Engineer: The target is shikimate kinase from Ignavibacteriota: MNRNELLFLTGFMGTGKTTLGRVIANCLGWDFYDIDREIEKDSGCSVSKIVIENGEKYFRELEKTKLIELCQKKNAVISLGGGSLIDLSNRKLCKSHGLIIYLKQNCR

The starting nanobody, numbered sequentially along its chain, is: EVQLVESGGGLVQAGGSLGLSCSASGLTFSTSSMGWYRQAPGKQREFVARINEEGDLFYADTVKGRFTISRDNAKNTVYLQMNSLKPEDTAVYYCSSITEYQKLYWGQGTLVTVSS

Here is the predicted structure of the unmutated complex.
Amino acid sequence: MNRNELLFLTGFMGTGKTTLGRVIANCLGWDFYDIDREIEKDSGCSVSKIVIENGEKYFRELEKTKLIELCQKKNAVISLGGGSLIDLSNRKLCKSHGLIIYLKQNCR
Amino acid sequence: EVQLVESGGGLVQAGGSLGLSCSASGLTFSTSSMGWYRQAPGKQREFVARINEEGDLFYADTVKGRFTISRDNAKNTVYLQMNSLKPEDTAVYYCSSITEYQKLYWGQGTLVTVSS
């Protein structure tokens, strides 16, 4: 089984995972993706609006599909949405394609 | 071997309609999530529509109200009915499949050209 050399960043909002993810990708010469932004590109609106108008089940299906697409990328850092890994199948998919890095931040 | 074969592409005038189909083999169709993506020259491939194994429908904002995805599990075929076509719908349209094992497959694509 070949891995695509993927790093998945997860953690609470405000942990700096987008900023850190871009830095890591730049240092490695890898691409950077934010899953929520990729979903928003497809939908033409924010994640909040998607959930309000279509429901959370609809959003989680978009999220699962986008995660599967991103797992086909090579040499990339992927910033996950907050709750992306609650779904066990999503967690298993990420583990089979790369390394999951959980970012922890002390609240102030 | 999974194969996805698109058909139905062609030239159509703006405002017209066109139906695409995609025949799938080498997978368990009834448990697969089927979709359509498109790629215009010089642009990234973008999502168009998806119908999952439960029959739930998902559309990109740019095609809502104009395109309809459907599936026929007896024929292992997914369809995309495209109405009110615009020149910006011109692209190569790709069929996609996500199997129950979370494997993503692509067809070779069918060209749709919408002229004004």
């Amino acid at each position: 089984m070949n891995r695509n050399e993927l790093l998945f960043l997860t953690g609470f909002m405000g942990t700096g995972k987008t900023t850190l993810g871009r830095v890591i990708a730049n240092c490695l010469g890898w691409d950077f993706y934010d899953i929520d932004r990729e979903i928003e590109k497809d939908s033409g609106c924010s994640v909040s609006k998607i959930v309000i108008e279509n429901g959370e089940k609809y959003f989680r299906e978009l999220e699962k599909t986008k995660l599967i697409e991103l797992c086909q990328k090579k040499n990339a850092v992927i910033s996950l949405g907050g709750g992306s890994l609650i779904d066990l199948s999503n967690r298993k998919l990420c583990k089979s394609h790369g390394l999951i890095i959980y970012l922890k931040q002390n609240c102030r | 071997e999974v194969q996805l074969v698109e058909s139905g592409g062609g030239l159509v005038q703006a405002g017209g309609s066109l139906g695409l189909s995609c025949s799938a083999s080498g997978l368990t169709f009834s448990t697969s999530s089927m979709g359509w993506y498109r790629q215009a020259p010089g642009k990234q491939r973008e999502f168009v529509a998806r119908i999952n194994e439960e029959g739930d429908l998902f559309y990109a904002d740019t095609v809502k109200g104009r395109f309809t995805i459907s599936r026929d599990n007896a024929k292992n075929t997914v369809y995309l009915q495209m109405n009110s076509l615009k020149p910006e719908d011109t692209a190569v349209y790709y069929c996609s499949s996500i199997t129950e094992y979370q494997k993503l497959y692509w067809g070779q694509g069918t060209l749709v050209t919408v002229s004004s």

Analyst: All structures and outcomes here are computed, and none is measured by experiment.

Engineer: What does F58L+Q102I do? The binder's F58, in CDR2, rests against target Y58, E61 and L62, and its Q102, in CDR3, meets target I68.

Analyst: The design is far inferior by the score, and the model cannot place it reliably. Leucine lacks the flat aromatic face and isoleucine lacks the polar amide, so either loss could be responsible.

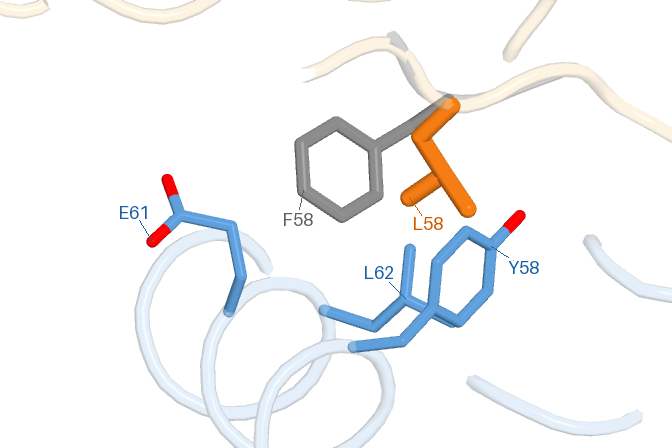
F58L is laid onto the parent's pose beside target Y58, E61 and L62, with the old side chain gray, the new one orange and target residues blue. Only one of the repeated predictions is pictured each time, with dashes for its possible hydrogen bonds; the text goes by what most predictions agree on, which may be fewer bonds.

Engineer: And F58G+L104G? In CDR3, L104 lies against target E69 and Q72, and its backbone hydrogen-bonds to Q72.

Analyst: It comes out far behind in the prediction, with no dependable binding arrangement. Two glycines remove two hydrophobic side chains and loosen the backbone, which probably leaves too little to hold the interface.

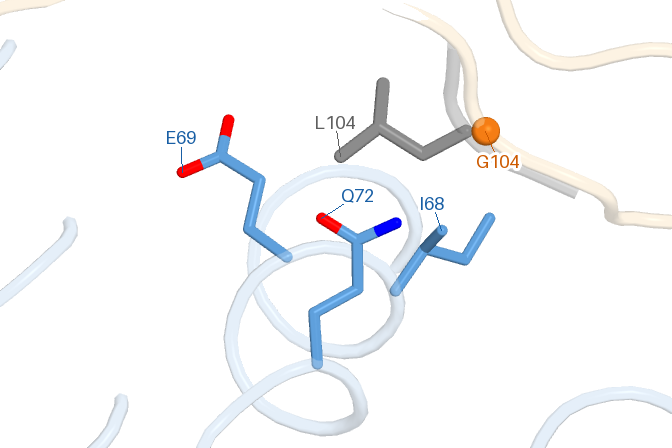
L104G is overlaid on the parent's pose near target I68, E69 and Q72.

Engineer: What about S33P+F58V? S33, in CDR1, only grazes target E61, while F58 has the same three neighbours.

Analyst: This design is much less likely to bind, by the model, and its position is uncertain. Valine may be too short to replace the ring, or proline may distort CDR1.

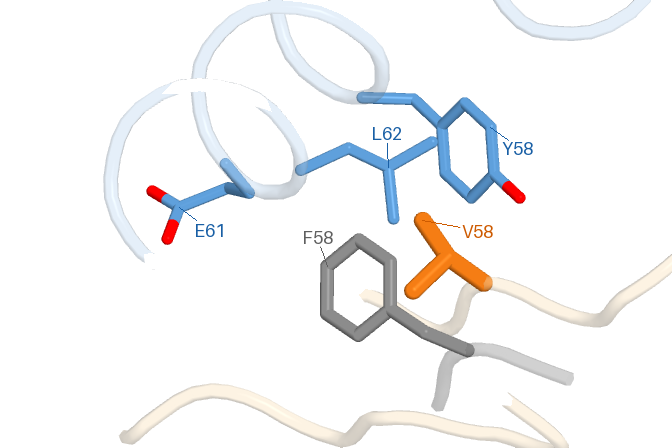
F58V is shown with target Y58, E61 and L62.

Engineer: How does S33G+L57F fare? S33 skims target E61, and L57, in CDR2, just brushes target Y58.

Analyst: It comes out ahead in the prediction and becomes the parent. Neither new residue keeps steady contact with the target, but the pose shifts. The binder's framework F47 gains a backbone-to-backbone hydrogen bond with target D42 and contact with target Y58, and binder R50 settles against E61. Binder Y37 loses its contact and hydrogen bond with E69, and R50 leaves T65. The benefit seems to come from this reseating, and neither edit can be credited alone.

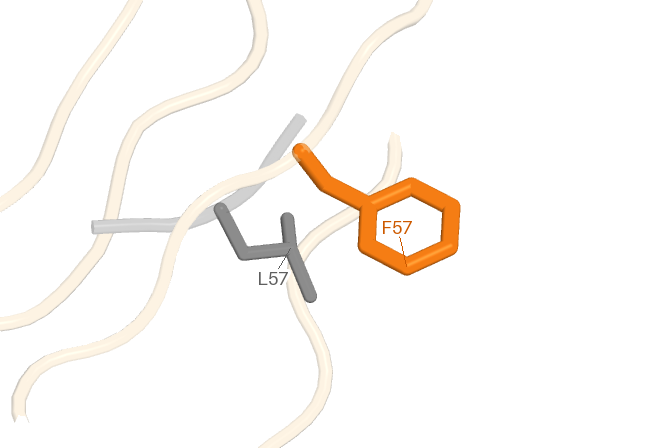
L57F is shown, with no target residue close enough to draw.

Engineer: On that parent, what happens with R50V? This CDR2 arginine lies against target E61 and forms a salt bridge with it.

Analyst: The design is predicted to bind far more weakly, and no convincing pose emerges. Valine has neither the reach nor the positive charge to pair with the glutamate, which likely explains the drop.

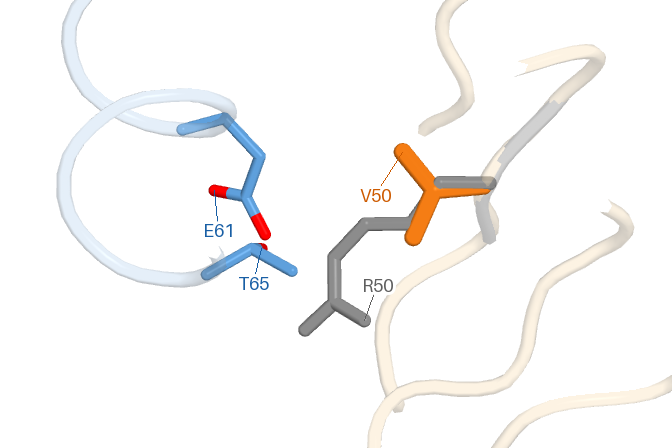
R50V is superimposed on the parent's pose beside target E61 and T65.

Engineer: What about Q102Y+K103R in CDR3? Q102 now touches target I68 and L93, and K103 has only glancing contact with I68 and Q72.

Analyst: By the score it is far inferior, with no settled placement. Tyrosine could crowd the space that glutamine fits, though the arginine may contribute despite keeping the charge.

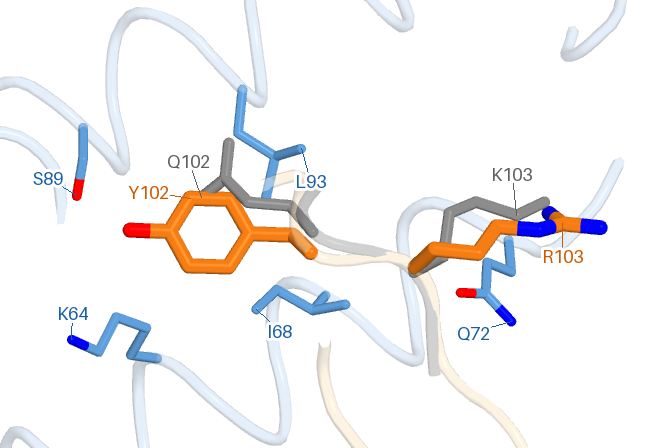
Q102Y+K103R is laid onto the parent's pose near target K64, I68, Q72, S89 and L93.

Engineer: And Y101E? That CDR3 tyrosine makes no lasting contact with the target.

Analyst: This one is superior by the score, so it is the new parent. The glutamate also has no steady target contact, but the binder's N52, in CDR2, now meets target E61. An indirect adjustment of the loops is plausible, although the contacts don't show how it would arise.

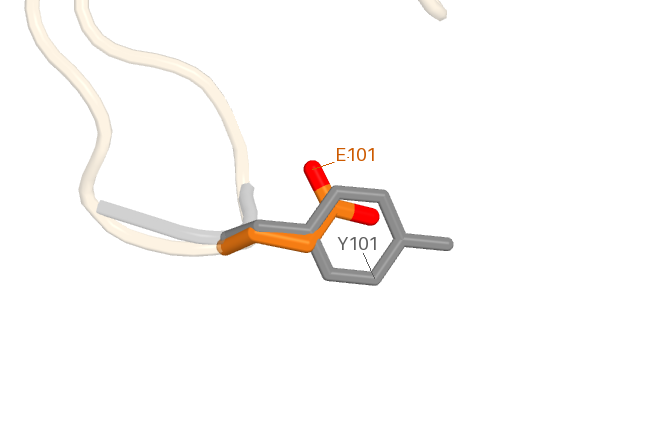
Y101E is shown, with no target residue near enough to appear.

Engineer: What does M34N+E100Q do? Neither M34 in CDR1 nor E100 in CDR3 touches the target consistently.

Analyst: The design is more likely to bind, by the model, and both edits carry forward. Neither new residue makes steady contact, so the interface doesn't explain the gain. The methionine here usually points into a nanobody's core, so an asparagine could carry a folding cost.

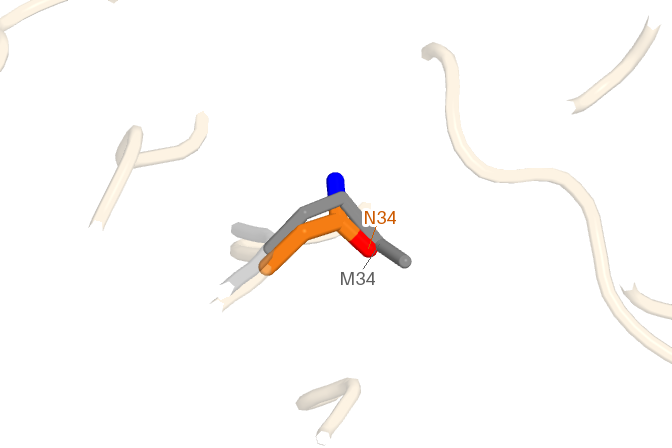
M34N is shown, with no target residue within drawing range.

Engineer: How about L104F? In this parent, the leucine rests on target E69 and its backbone bonds to Q72.

Analyst: It falls far behind in the prediction, and the model loses confidence in the pose. Phenylalanine is still hydrophobic, so shape is the likely problem: a rigid ring may not fit where the branched leucine does.

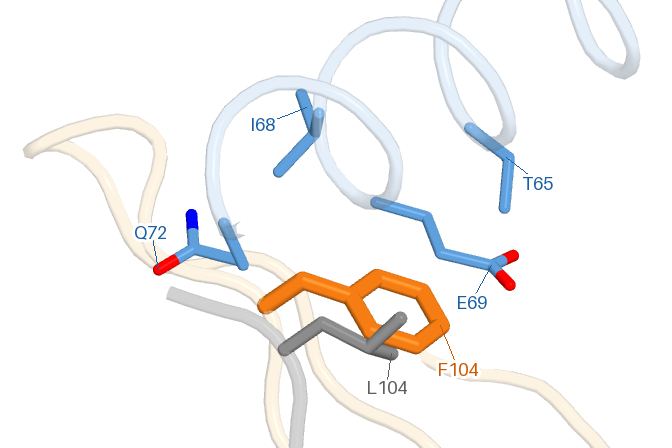
L104F is shown with target T65, I68, E69 and Q72.

Engineer: And R50I? The arginine now touches both target E61 and T65, and keeps its salt bridge to E61.

Analyst: The model predicts much weaker binding. Isoleucine still touches E61, but the salt bridge and the T65 contact are gone. Together with valine, this suggests that hydrophobic contact cannot replace a long, positively charged side chain here.

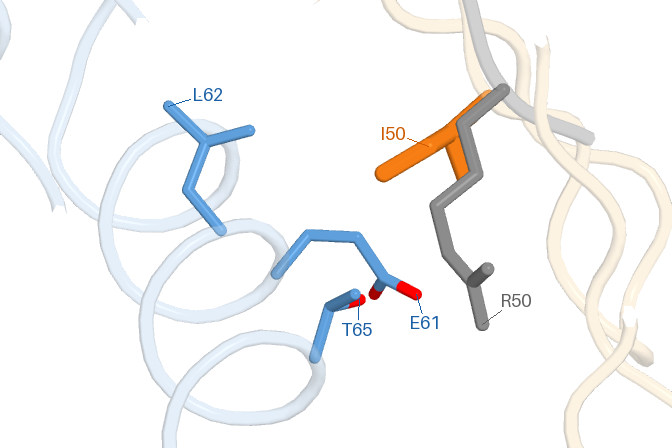
R50I is shown beside target E61, L62 and T65.

Engineer: What comes of I98M+Q102S? In CDR3, I98 sits against target T65 and I68, and Q102 against I68 and L93.

Analyst: It is inferior by the score, by a wide margin, and has no trustworthy pose. Methionine is more flexible than isoleucine and serine is shorter than glutamine, so either could loosen the fit around I68.

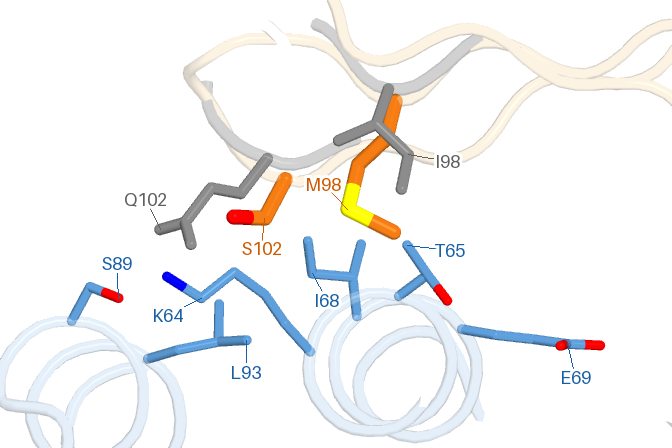
I98M+Q102S is overlaid on the parent's pose among target K64, T65, I68, E69, S89 and L93.

Engineer: What about F58W+Q102N? F58 now contacts target K57, Y58 and E61, while Q102 still meets I68 and L93.

Analyst: Binding is far less likely, by the model, which finds no reliable placement. Both edits keep the chemical class but alter the size. Tryptophan may be too broad, or asparagine one carbon too short.

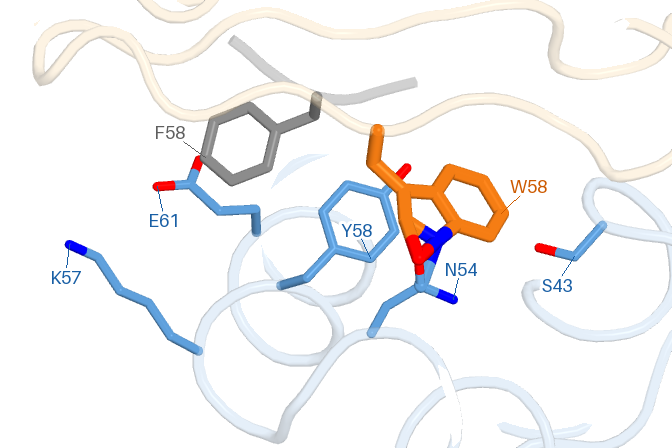
F58W is shown with target S43, N54, K57, Y58 and E61.

Engineer: And F58S alone, where the ring meets target K57, Y58 and E61?

Analyst: It comes out far behind in the prediction, without a well-defined pose. This edit isolates the position and supports the idea that the ring matters. A small polar serine probably cannot cover the target's tyrosine and the aliphatic stems of its lysine and glutamate.

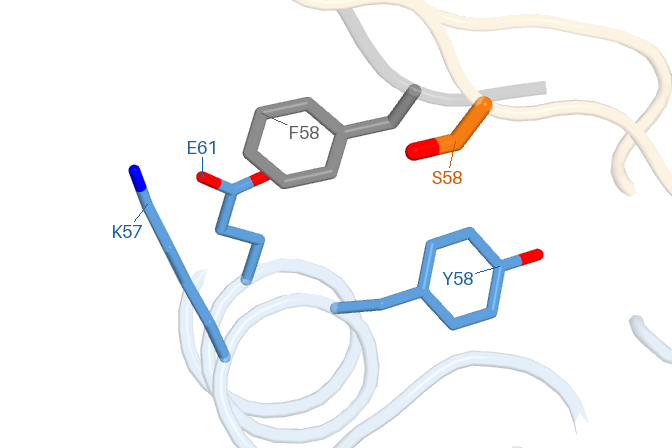
F58S is shown beside target K57, Y58 and E61.

Engineer: How does Y59W+L104Q do? The backbone of the binder's Y59, in CDR2, hydrogen-bonds to target Y58, and L104 meets target E69 and Q72.

Analyst: It is predicted to bind much more weakly, and where it sits is unclear. Both new residues could in principle keep the backbone bonds. Tryptophan's bulk might displace that backbone, or glutamine might be a poor substitute for leucine's compact, nonpolar surface.

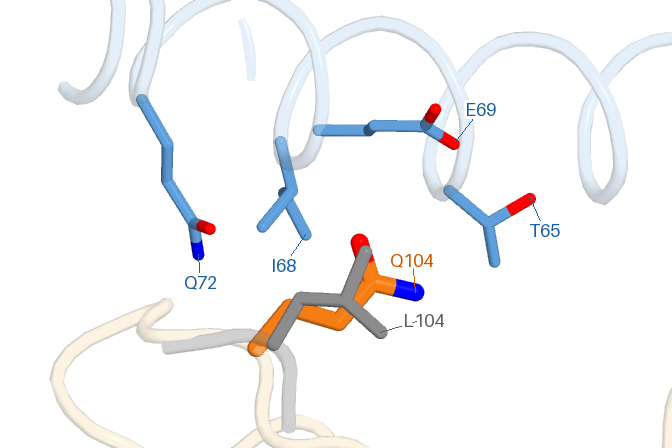
L104Q is shown with target T65, I68, E69 and Q72.

Engineer: What about Q100E+Q102P? Q100 has no regular target partner, and Q102 lies against target I68 and L93.

Analyst: The design is far inferior by the score, and its pose is unresolved. Proline constrains the loop and removes glutamine's reach, making it the likelier cause, since earlier parents had E100. Still, the two effects aren't separated.

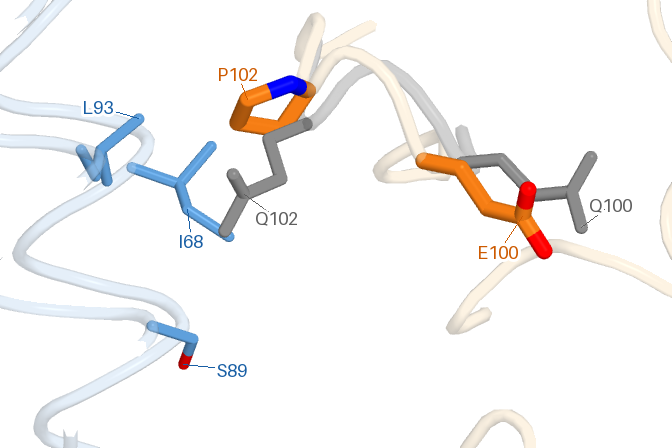
Q100E+Q102P is laid onto the parent's pose near target I68, S89 and L93.

Engineer: And L104Y, replacing the leucine that contacts target E69 and bonds to Q72?

Analyst: It lands far behind in the prediction, with no credible arrangement on the target. As with phenylalanine, the ring may fit poorly, and the added hydroxyl brings no apparent compensation.

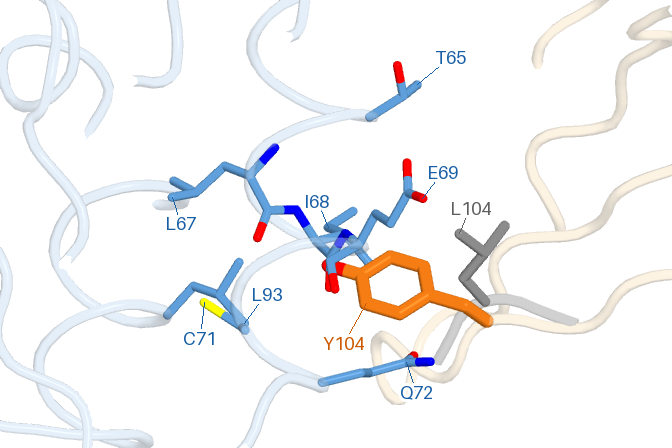
L104Y is superimposed on the parent's pose near target T65, I68, E69, Q72 and L93.

Engineer: What does L104S do at that same contact with target E69 and Q72?

Analyst: It is much less likely to bind, by the model, and cannot be placed with confidence. Serine probably leaves a gap against E69. Both larger and smaller replacements fall behind, suggesting a close fit to leucine's shape.

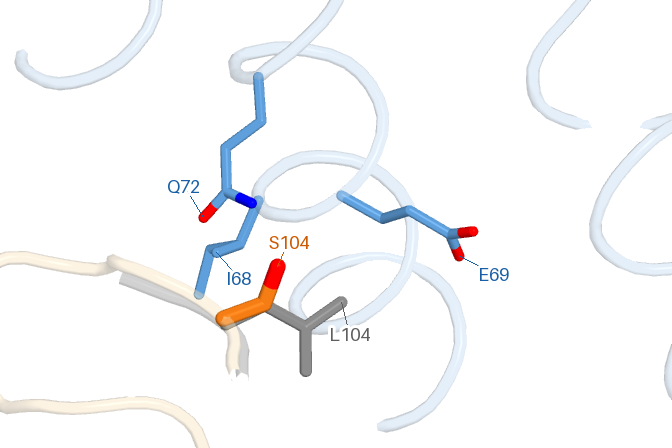
L104S is overlaid on the parent's pose beside target I68, E69 and Q72.

Engineer: Which design is best overall?

Analyst: The one carrying S33G+M34N+L57F+E100Q+Y101E is far superior to the start by the score and has a confident predicted interface. Its sequence is: EVQLVESGGGLVQAGGSLGLSCSASGLTFSTSGNGWYRQAPGKQREFVARINEEGDFFYADTVKGRFTISRDNAKNTVYLQMNSLKPEDTAVYYCSSITQEQKLYWGQGTLVTVSS

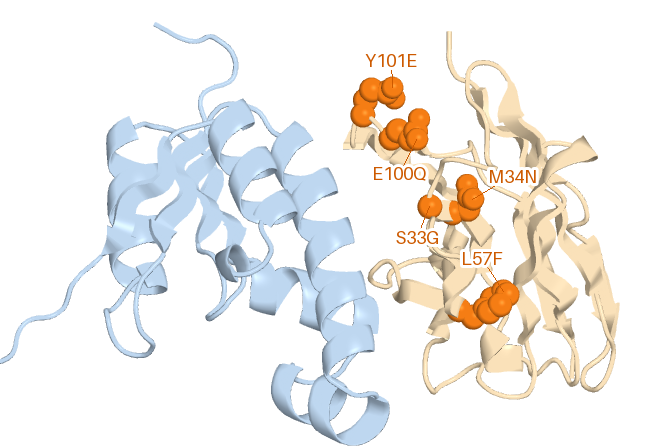
The whole final complex is shown with the target pale blue, the binder pale orange and the side chains that differ from the start as orange spheres.

Engineer: So what does this target want from a binder?

Analyst: The predictions favor a close fit to a helical surface that mixes charged and hydrophobic side chains. Single edits give the clearest evidence for three binder positions: a long, positive R50 pairing with target E61, an aromatic F58 against target K57, Y58 and E61, and a medium-sized, aliphatic L104 against target E69, with its backbone bonded to Q72.

The binder's I98 and Q102 cover target I68 and also look worth keeping, though they only change alongside other edits. Further support comes from binder R45 forming salt bridges with target D42 and E69, D56 pairing with K57, and N52 hydrogen-bonding to E61. The backbones of binder F47 and Y59 bond to target D42 and Y58, respectively. Like charges remain close, binder R45 to target K66 and binder D61 to target E53, and relieving them is untested.

The predictions disfavor short hydrophobic residues at binder position 50, losing the ring at 58, and aromatic or small polar residues at 104. They favor keeping those anchors and varying nearby loop positions with little direct target contact, where all the predicted gains here arise.